# Nanobody substitutions against a Rhodococcus cupin

The target is a cupin domain-containing protein from an unclassified Rhodococcus.

Target sequence: MKIVRSSIKTVKGPQEWFTGDVYMDAVAAAPPPSRVSANMVHFMPGARTHWHRHSLGQTVFVTEGVGLCQRRGGPVEVIRPGDRVLFEADEEHWHGASPDRLMVHLAINEGDDNHDAVQWLTPVSDDEYAAAGSAE

Starting nanobody, numbered sequentially along the chain: QVQLQESGGGLVQPGGSLRLSCAASGTTVKHNDLGWYRQAPGKERELVASINVFGLTTYAESVEGRFTISRDNVKNTLYLQMNSLKPEDTAMYYCRDNIKRSWGQGTQVTVSS

Backbone model:
């Protein structure tokens, strides 16, 4: 049994992955043979991921605020605390905060045999994002 | 384009030490997910060590306590310090950017008496 205390260092999310201000706290980084990783991700209002996909899918559990998510080719969906979003394997998607509210979620990822979990794609444009906000 | 160039391999006696370097271009080592992998003849490639975007490290059980992964954000270089080397550590060692899924060409490490 190992307890990791809450005094861990918060990391600012890189611009290669996010638009706007995003901050991340590690939750789990399981050693081999496990391939599980988990992070708390804090999106400031208007902040969001780039389009991305996970070869083994991703689970997002919302803990605070008001979020948005969208799969490629689908509608924008509003997500709230207690909601679980189950992104399918290789499903291109994005998620983030609403324009006026922050959003916090746990992200759970699984790596493949090469410990790959994510492929980052293009940013979500302001026009794509603004269309999501007007869909309320 | 991501380019990863490994160096620092060679022949070493059991109990010896080596430090591998992976110079990166077209990507950064800061706040990235990077790893060292190895492949011995007749075996599958295995993860040796990784460092994630938080700076948290993960090691294969066979190298725990002997190997240390680190990065230098100024030189944009990933390192693997290998101490107390054993014949079983003989392999081709590869650096990888796990986000962009880009591999280096490898550097040979040979541990023999």
């Amino acid at each position: 049994m190992k307890i990791v205390r809450s005094s861990i260092k918060t990391v600012k999310g890189p611009q290669e992955w996010f638009t706007g201000d995003v901050y991340m706290d590690a939750v789990a980084a399981a050693p081999p043979p496990s391939r599980v990783s988990a992070n708390m991700v804090h999106f400031m209002p208007g902040a969001r991921t780039h389009w991305h996909r996970h070869s083994l899918g991703q689970t997002v559990f919302v803990t605070e605020g008001v979020g948005l998510c969208q799969r490629r080719g689908g509608p924008v969906e509003v997500i709230r605390p207690g909601d679980r979003v189950l992104f399918e394997a290789d499903e291109e998607h994005w998620h983030g905060a609403s324009p006026d509210r922050l959003m916090v979620h746990l992200a759970i990822n699984e790596g493949d045999d090469n410990h790959d979990a994510v492929q980052w794609l293009t940013p979500v444009s302001d026009d794509e994002y603004a269309a999501a906000g007007s869909a309320e | 384009q991501v380019q990863l160039q490994e160096s620092g391999g060679g022949l070493v006696q059991p109990g010896g030490s080596l430090r591998l370097s992976c110079a990166a271009s077209g990507t950064t080592v800061k706040h990235n997910d990077l790893g060292w992998y190895r492949q011995a003849p007749g075996k599958e490639r295995e993860l040796v060590a990784s460092i994630n975007v938080f700076g948290l490290t993960t090691y294969a059980e066979s190298v725990e306590g002997r190997f240390t992964i680190s990065r230098d954000n100024v030189k944009n270089t990933l390192y693997l310090q290998m101490n107390s080397l054993k014949p079983e550590d003989t392999a081709m060692y590869y650096c990888r950017d796990n986000i962009k899924r880009s591999w280096g060409q490898g550097t040979q490490v040979t541990v023999s008496s």

Every structure and binding effect here is a model's computed judgment, not a measurement.

## p.Arg96Gln

What happens when CDR3 trades a charged arginine for neutral glutamine?

Prediction: The variant is less likely to bind, by the model. Neither design can be placed reliably on the target, so contacts offer no explanation. The starting nanobody remains the template, the best design so far.

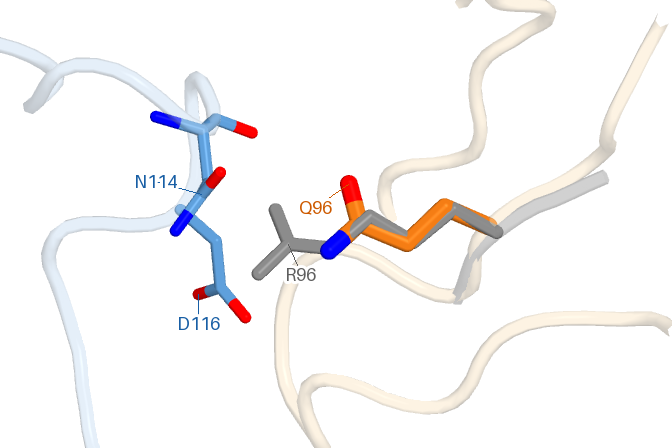
Here p.Arg96Gln is shown with target Asn114 and Asp116, the old side chain gray, the new one orange and target residues blue. Each close-up shows one of several predicted models, with close polar atoms joined by dashes; a bond that most other predictions lack is treated as absent in the text.

## p.Phe54Val + p.Arg101Tyr

What if CDR2 loses an aromatic ring while CDR3 gains one?

Prediction: The pair is expected to hurt binding. The binding arrangement stays uncertain, and neither substitution can be blamed alone.

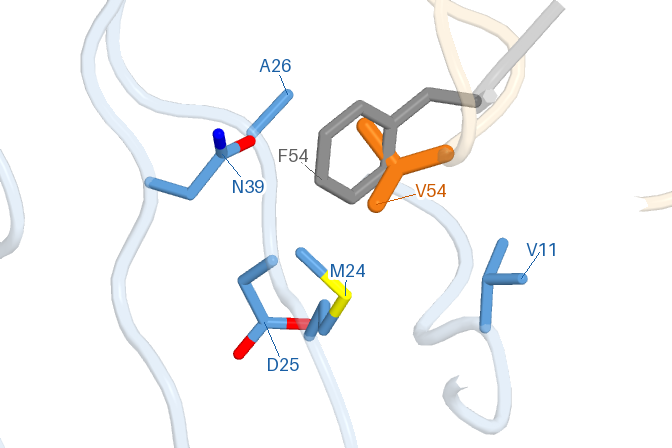
The p.Phe54Val substitution with target Val11, Met24, Asp25, Ala26 and Asn39.

## p.Phe54Leu + p.Thr58Val

How do two aliphatic replacements fare in CDR2?

Prediction: This variant is predicted to bind worse. It gives up a ring and a hydroxyl, but there is no dependable structure to show which matters.

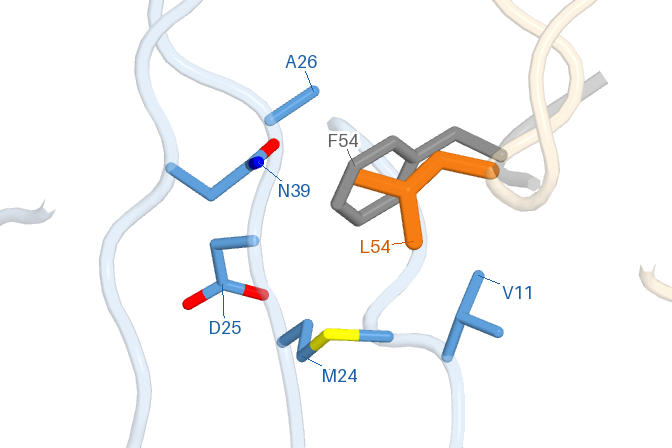
The p.Phe54Leu substitution with target Val11, Met24, Asp25, Ala26 and Asn39.

## p.Asn98Arg

What does a long, positive side chain do at CDR3 position 98?

Prediction: It is predicted to boost binding greatly, and this variant becomes the template. The nanobody now settles into a defined position, where Arg98 rests against target His115 and hydrogen-bonds to its backbone. Arginine's reach probably enables that bond, and its charge may suit a target loop that also carries acidic Asp116.

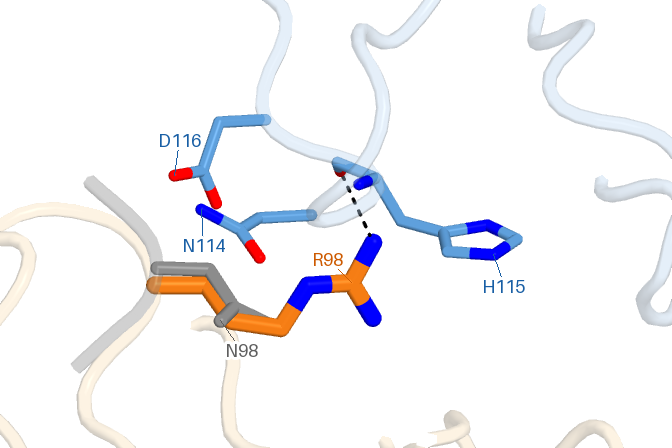
The p.Asn98Arg substitution with target Asn114, His115 and Asp116.

## p.Arg98Leu

How does hydrophobic leucine compare at the same position?

Prediction: Leucine is predicted to diminish binding. Its side chain cannot hydrogen-bond to target His115 and only grazes that residue, Asp116 and Val118. Binder His31 gains contact with target Pro14, apparently too little to compensate.

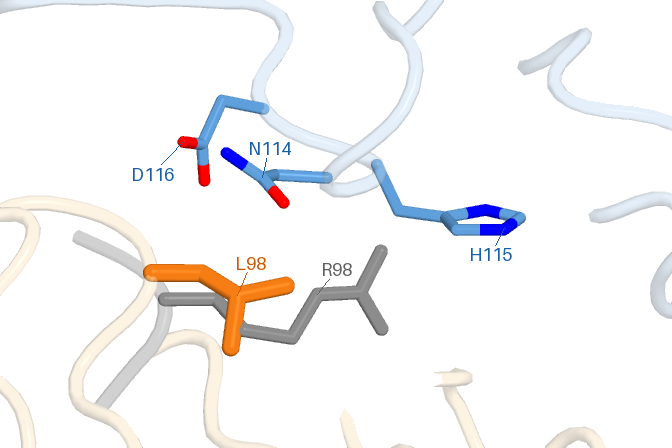
The p.Arg98Leu substitution with target Asn114, His115 and Asp116.

## p.Arg98Ser + p.Ile99Thr

What about two small hydroxyl-bearing residues in CDR3?

Prediction: Together they are predicted to be deleterious. Ser98 contacts and hydrogen-bonds to target Asp116, replacing arginine's hold on target His115. Ile99 sits against target Trp17, whereas Thr99 merely brushes it. Either loss could matter, even though binder His31 again picks up target Pro14.

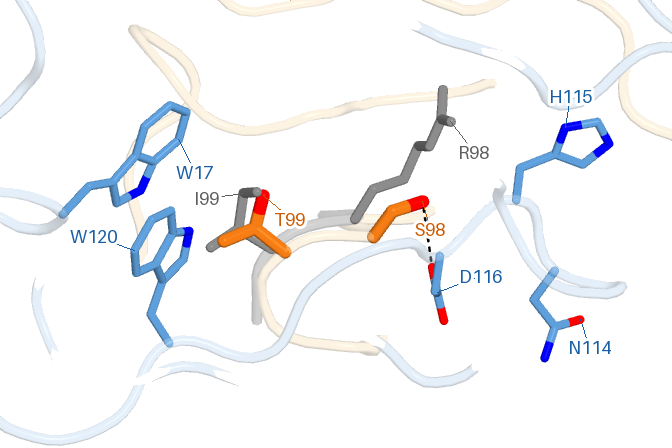
The p.Arg98Ser + p.Ile99Thr pair with target Trp17, Asn114, His115, Asp116 and Trp120.

## p.Phe54Tyr + p.Arg101Tyr

What follows from placing tyrosine in both CDR2 and CDR3?

Prediction: Binding becomes far less likely, by the model. In the template, Phe54 nestles against target Val11, Met24, Asp25, Ala26 and Asn39, while Arg101 forms a salt bridge with target Asp116 and a hydrogen bond to the backbone of target Val118. The variant has no reliable placement. An awkward hydroxyl at 54 or a poorly fitting ring at 101 could be responsible.

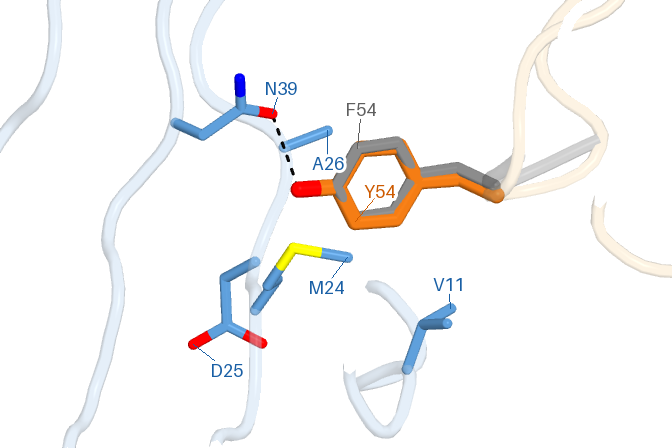
The p.Phe54Tyr substitution with target Val11, Met24, Asp25, Ala26 and Asn39.

## p.Thr28Asn

Does exchanging one polar CDR1 residue for another matter?

Prediction: The substitution is expected to help, and it joins Arg98 in the template. The contacts do not explain why. Neither residue touches the target consistently, and binder Arg98 and Arg101 both lose their hydrogen bonds to the target's backbone.

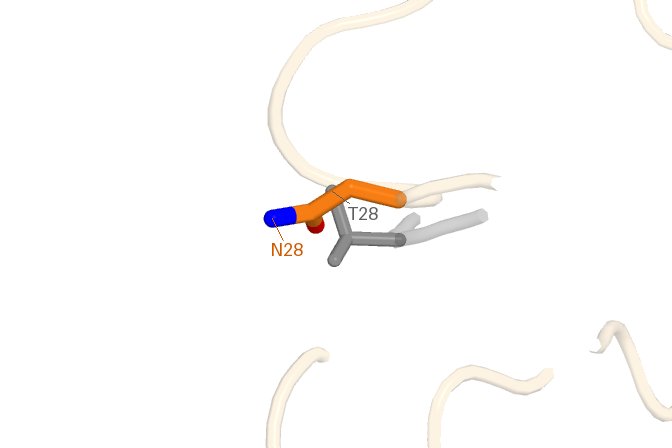
The p.Thr28Asn substitution, with no target residue near enough to draw.

## p.Leu34Met + p.Arg101His

How does methionine in CDR1 combine with histidine in CDR3?

Prediction: The variant is predicted to bind better, and both substitutions carry forward. Position 34 has no consistent target contact before or after. His101 gives up arginine's salt bridge but stays against target Asp116, adds target Gln119 and hydrogen-bonds to the backbone of target Val118.

Elsewhere, binder Val53 reaches target Met24, and binder Arg98 regains its backbone bond and meets target Asp116, while binder Thr58 leaves target Ala29. A compact polar ring may suit this stretch of the target, though methionine could contribute indirectly.

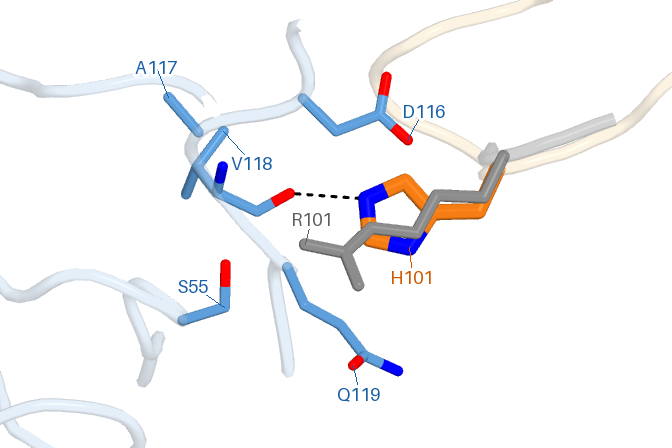
The p.Arg101His substitution with target Ser55, Asp116, Ala117, Val118 and Gln119.

## p.Arg98Glu

What does reversing the charge at position 98 do?

Prediction: It is predicted to be strongly deleterious. Arginine engages target His115 and Asp116, whereas the glutamate variant cannot be positioned with confidence. Glutamate cannot donate the same hydrogen bond and is probably repelled by Asp116.

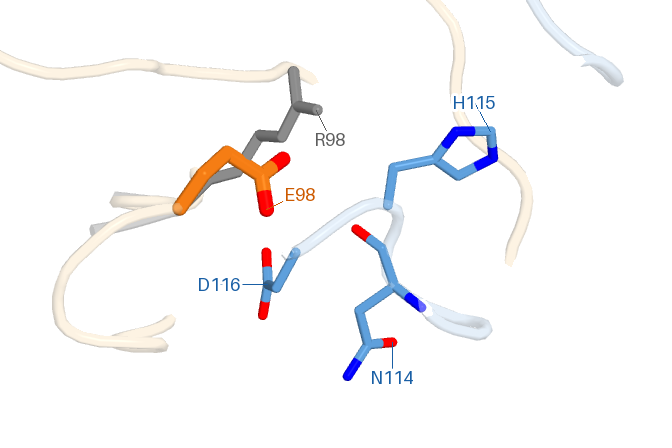
The p.Arg98Glu variant laid onto the template's pose, with target Asn114, His115 and Asp116.

## p.Val53Pro

How does CDR2 respond to proline?

Prediction: The model expects proline to hurt binding. Val53 lies against target Trp17 and Met24, but Pro53 only skims target Val11. Losing that hydrophobic contact likely outweighs binder Thr58's return to target Ala29.

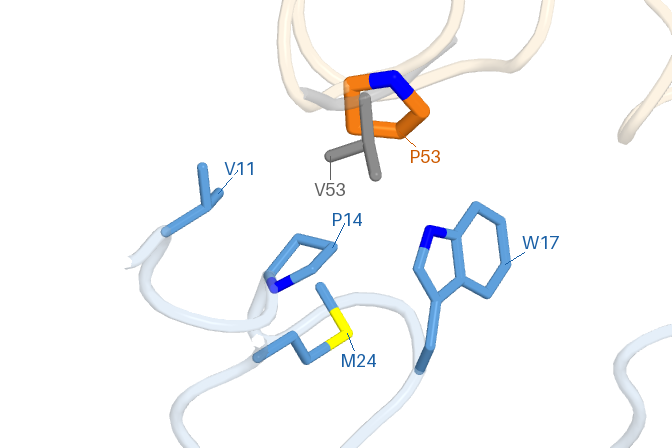
The p.Val53Pro substitution with target Val11, Pro14, Trp17 and Met24.

## p.Val53Ile + p.Ile99Arg

What if position 53 grows and position 99 takes a charge?

Prediction: This variant is predicted to bind far worse. Ile53 keeps valine's partners and adds target Val11 and Pro14, and Arg99 still meets target Trp17. However, binder Arg96 loses its packing with target Asn114, as does binder Arg98 with target Asp116. Another arginine may unsettle CDR3, though its effect is not isolated here.

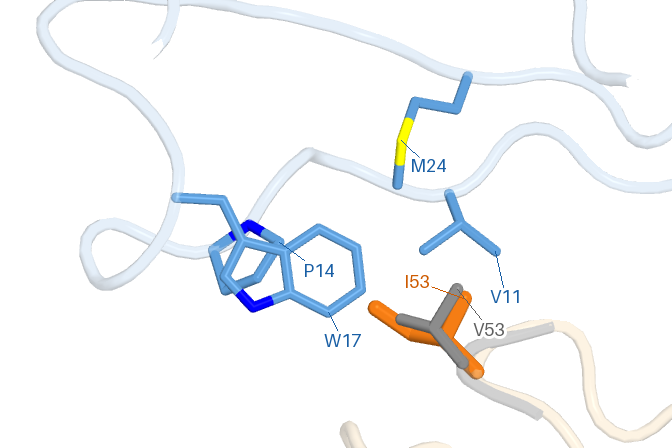
The p.Val53Ile substitution with target Val11, Pro14, Trp17 and Met24.

## p.Asn52Gln + p.Leu56Ala

What comes of lengthening one CDR2 side chain and shortening another?

Prediction: The combination is predicted to diminish binding sharply. Both original residues lightly touch target Ala29. Gln52 remains peripheral, and Ala56 has no lasting contact.

Binder Val53 loses target Met24, and binder Phe54 loses target Asp25, suggesting that one or both original residues support the loop's shape. Binder Arg98 exchanges packing for a salt bridge with target Asp116, and binder Thr58 gains target Ala29, without rescuing the variant.

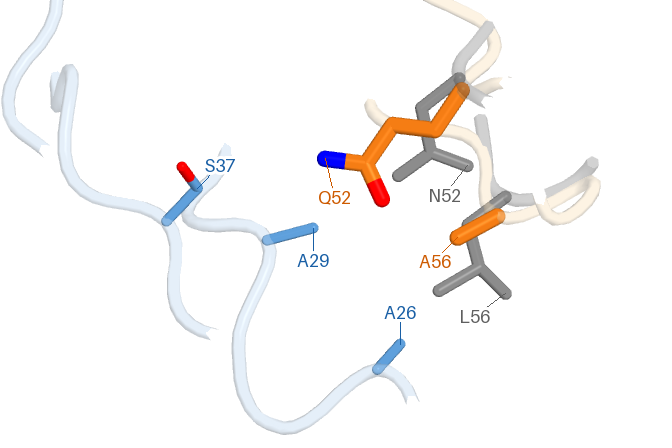
The p.Asn52Gln + p.Leu56Ala pair with target Ala26, Ala29 and Ser37.

## p.His31Ile + p.Ile99Tyr

How do isoleucine in CDR1 and tyrosine in CDR3 fare together?

Prediction: They make binding less likely, by the model. Ile31 touches target Pro14 and Glu16 but lacks histidine's hydrogen bond to Glu16. Tyr99 extends beyond target Trp17 to Val118 and Trp120, yet binder Val53 and Arg96 lose target Met24 and Asn114, respectively. The wider contact apparently does not repay these losses.

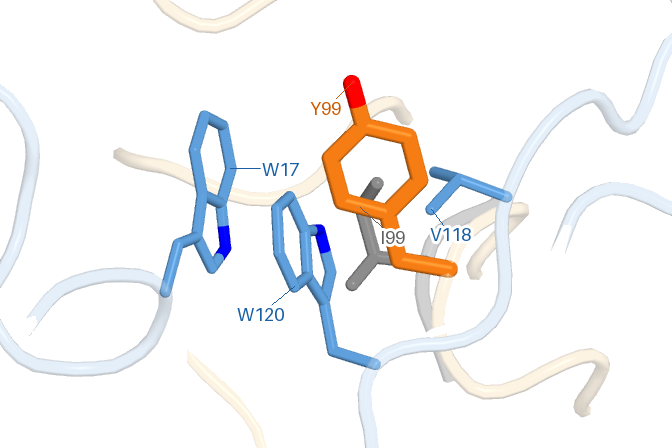
The p.Ile99Tyr substitution with target Trp17, Val118 and Trp120.

## p.Leu56Ile + p.Ile99Arg

What happens when Arg99 accompanies a conservative CDR2 change?

Prediction: The pair is expected to hurt considerably. Ile56, like leucine, only grazes target Ala26 and Ala29. Arg99 spreads across target Trp17, Val118 and Trp120, but binder His31 loses its bond to target Glu16, and binder Arg96 and Arg98 again lose packing. Both Arg99 variants point toward a poor match between charge and this hydrophobic patch, although neither tests it alone.

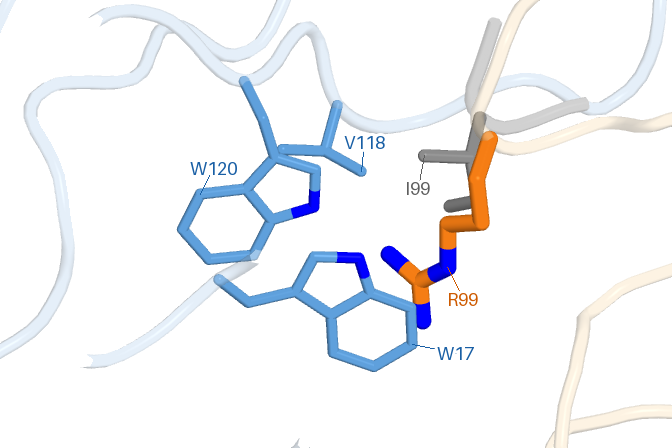
The p.Ile99Arg substitution with target Trp17, Val118 and Trp120.

## p.Arg96Gln + p.Arg98Ala

What if both CDR3 arginines become neutral residues?

Prediction: Much worse binding is predicted. In the template, Arg96 contacts target Asn114 and forms a salt bridge with target Asp116, while Arg98 holds target His115. Without them, no trustworthy arrangement emerges, consistent with this target loop favoring positive hydrogen-bond donors.

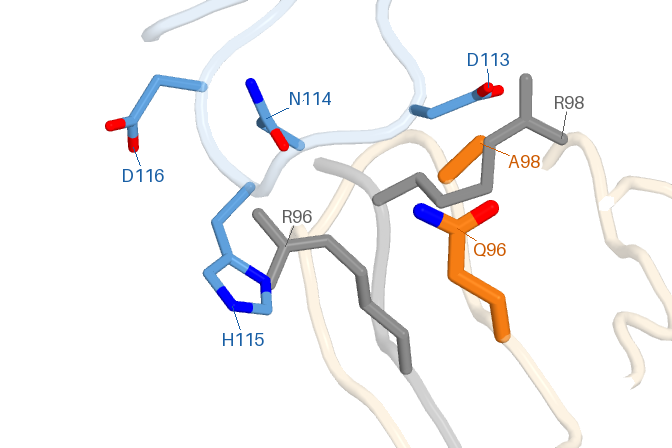
The p.Arg96Gln + p.Arg98Ala pair with target Asp113, Asn114, His115 and Asp116.

## p.Phe54Glu

How does an acid compare with the aromatic ring at position 54?

Prediction: Glutamate is predicted to be highly deleterious. It keeps target Val11, Met24 and Ala26 but loses Asp25 and Asn39. Neighboring contacts shift too, with binder Val53 trading target Met24 for Pro14. Placing a charge against those nonpolar side chains is probably costly.

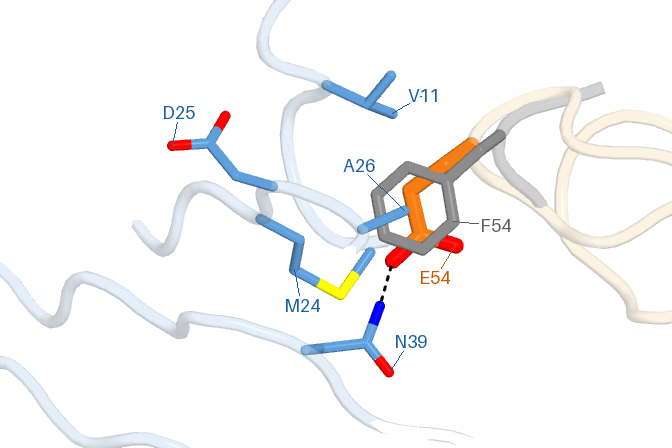
The p.Phe54Glu substitution with target Val11, Met24, Asp25, Ala26 and Asn39.

## p.Ile99Ser

What does small, polar serine do at position 99?

Prediction: By the model, this variant is far less likely to bind. Serine scarcely reaches target Trp17, which isoleucine sits against, and binder Val53, Arg96 and Arg98 each lose packing. This single substitution suggests that Ile99 helps seat the wider interface.

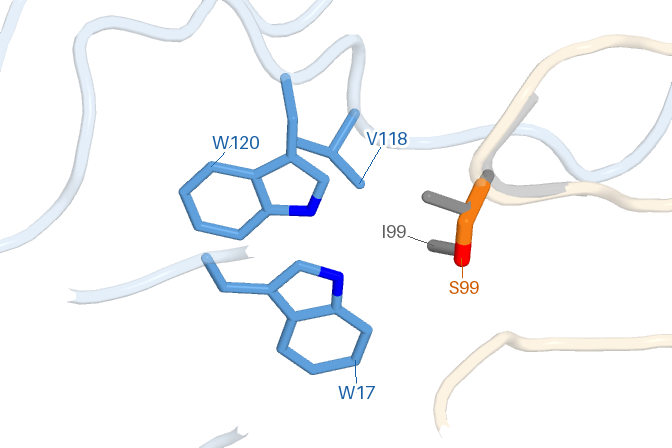
The p.Ile99Ser substitution with target Trp17, Val118 and Trp120.

## p.Thr28Asn + p.Leu34Met + p.Asn98Arg + p.Arg101His

The best design carries these four substitutions and is predicted to bind far better than the start, with moderate confidence in its modelled interface.

Final sequence: QVQLQESGGGLVQPGGSLRLSCAASGTNVKHNDMGWYRQAPGKERELVASINVFGLTTYAESVEGRFTISRDNVKNTLYLQMNSLKPEDTAMYYCRDRIKHSWGQGTQVTVSS

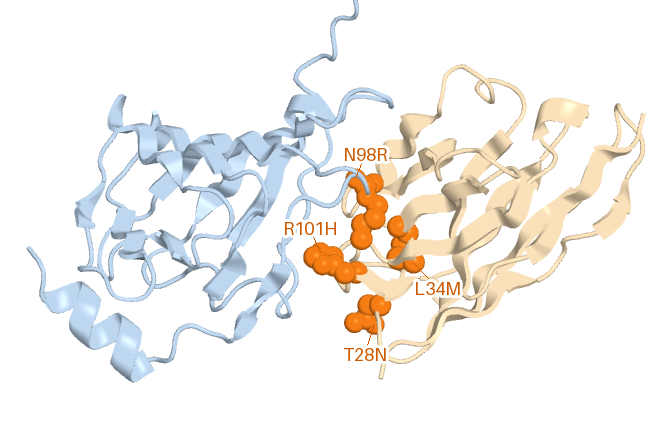
The final complex, with the target pale blue, the binder pale orange and side chains that differ from the start as orange spheres.

## What this target wants

Along the target's Asn114 to Gln119 stretch, the predictions favor positive charge and hydrogen bonding from CDR3. Arg96 supplies the salt bridge, while Arg98, the source of the largest predicted gain, and His101 bond to the target's backbone.

Around target Trp17 and Met24, they favor hydrophobic binder residues: branched Val53 and Ile99, and aromatic Phe54.

Other binder residues complete the final interface. His31 and now Asn28 hydrogen-bond to target Glu16, and Thr58 meets target Pro31. From the framework, Tyr37 bonds to the backbone of target Asn114, and Leu47 lies against target Pro32 and His115.

The predictions argue against acids at binder positions 54 and 98, proline at 53, and serine or probably arginine at 99. They also favor judging the whole interface, since a side chain can gain contacts while others lose theirs.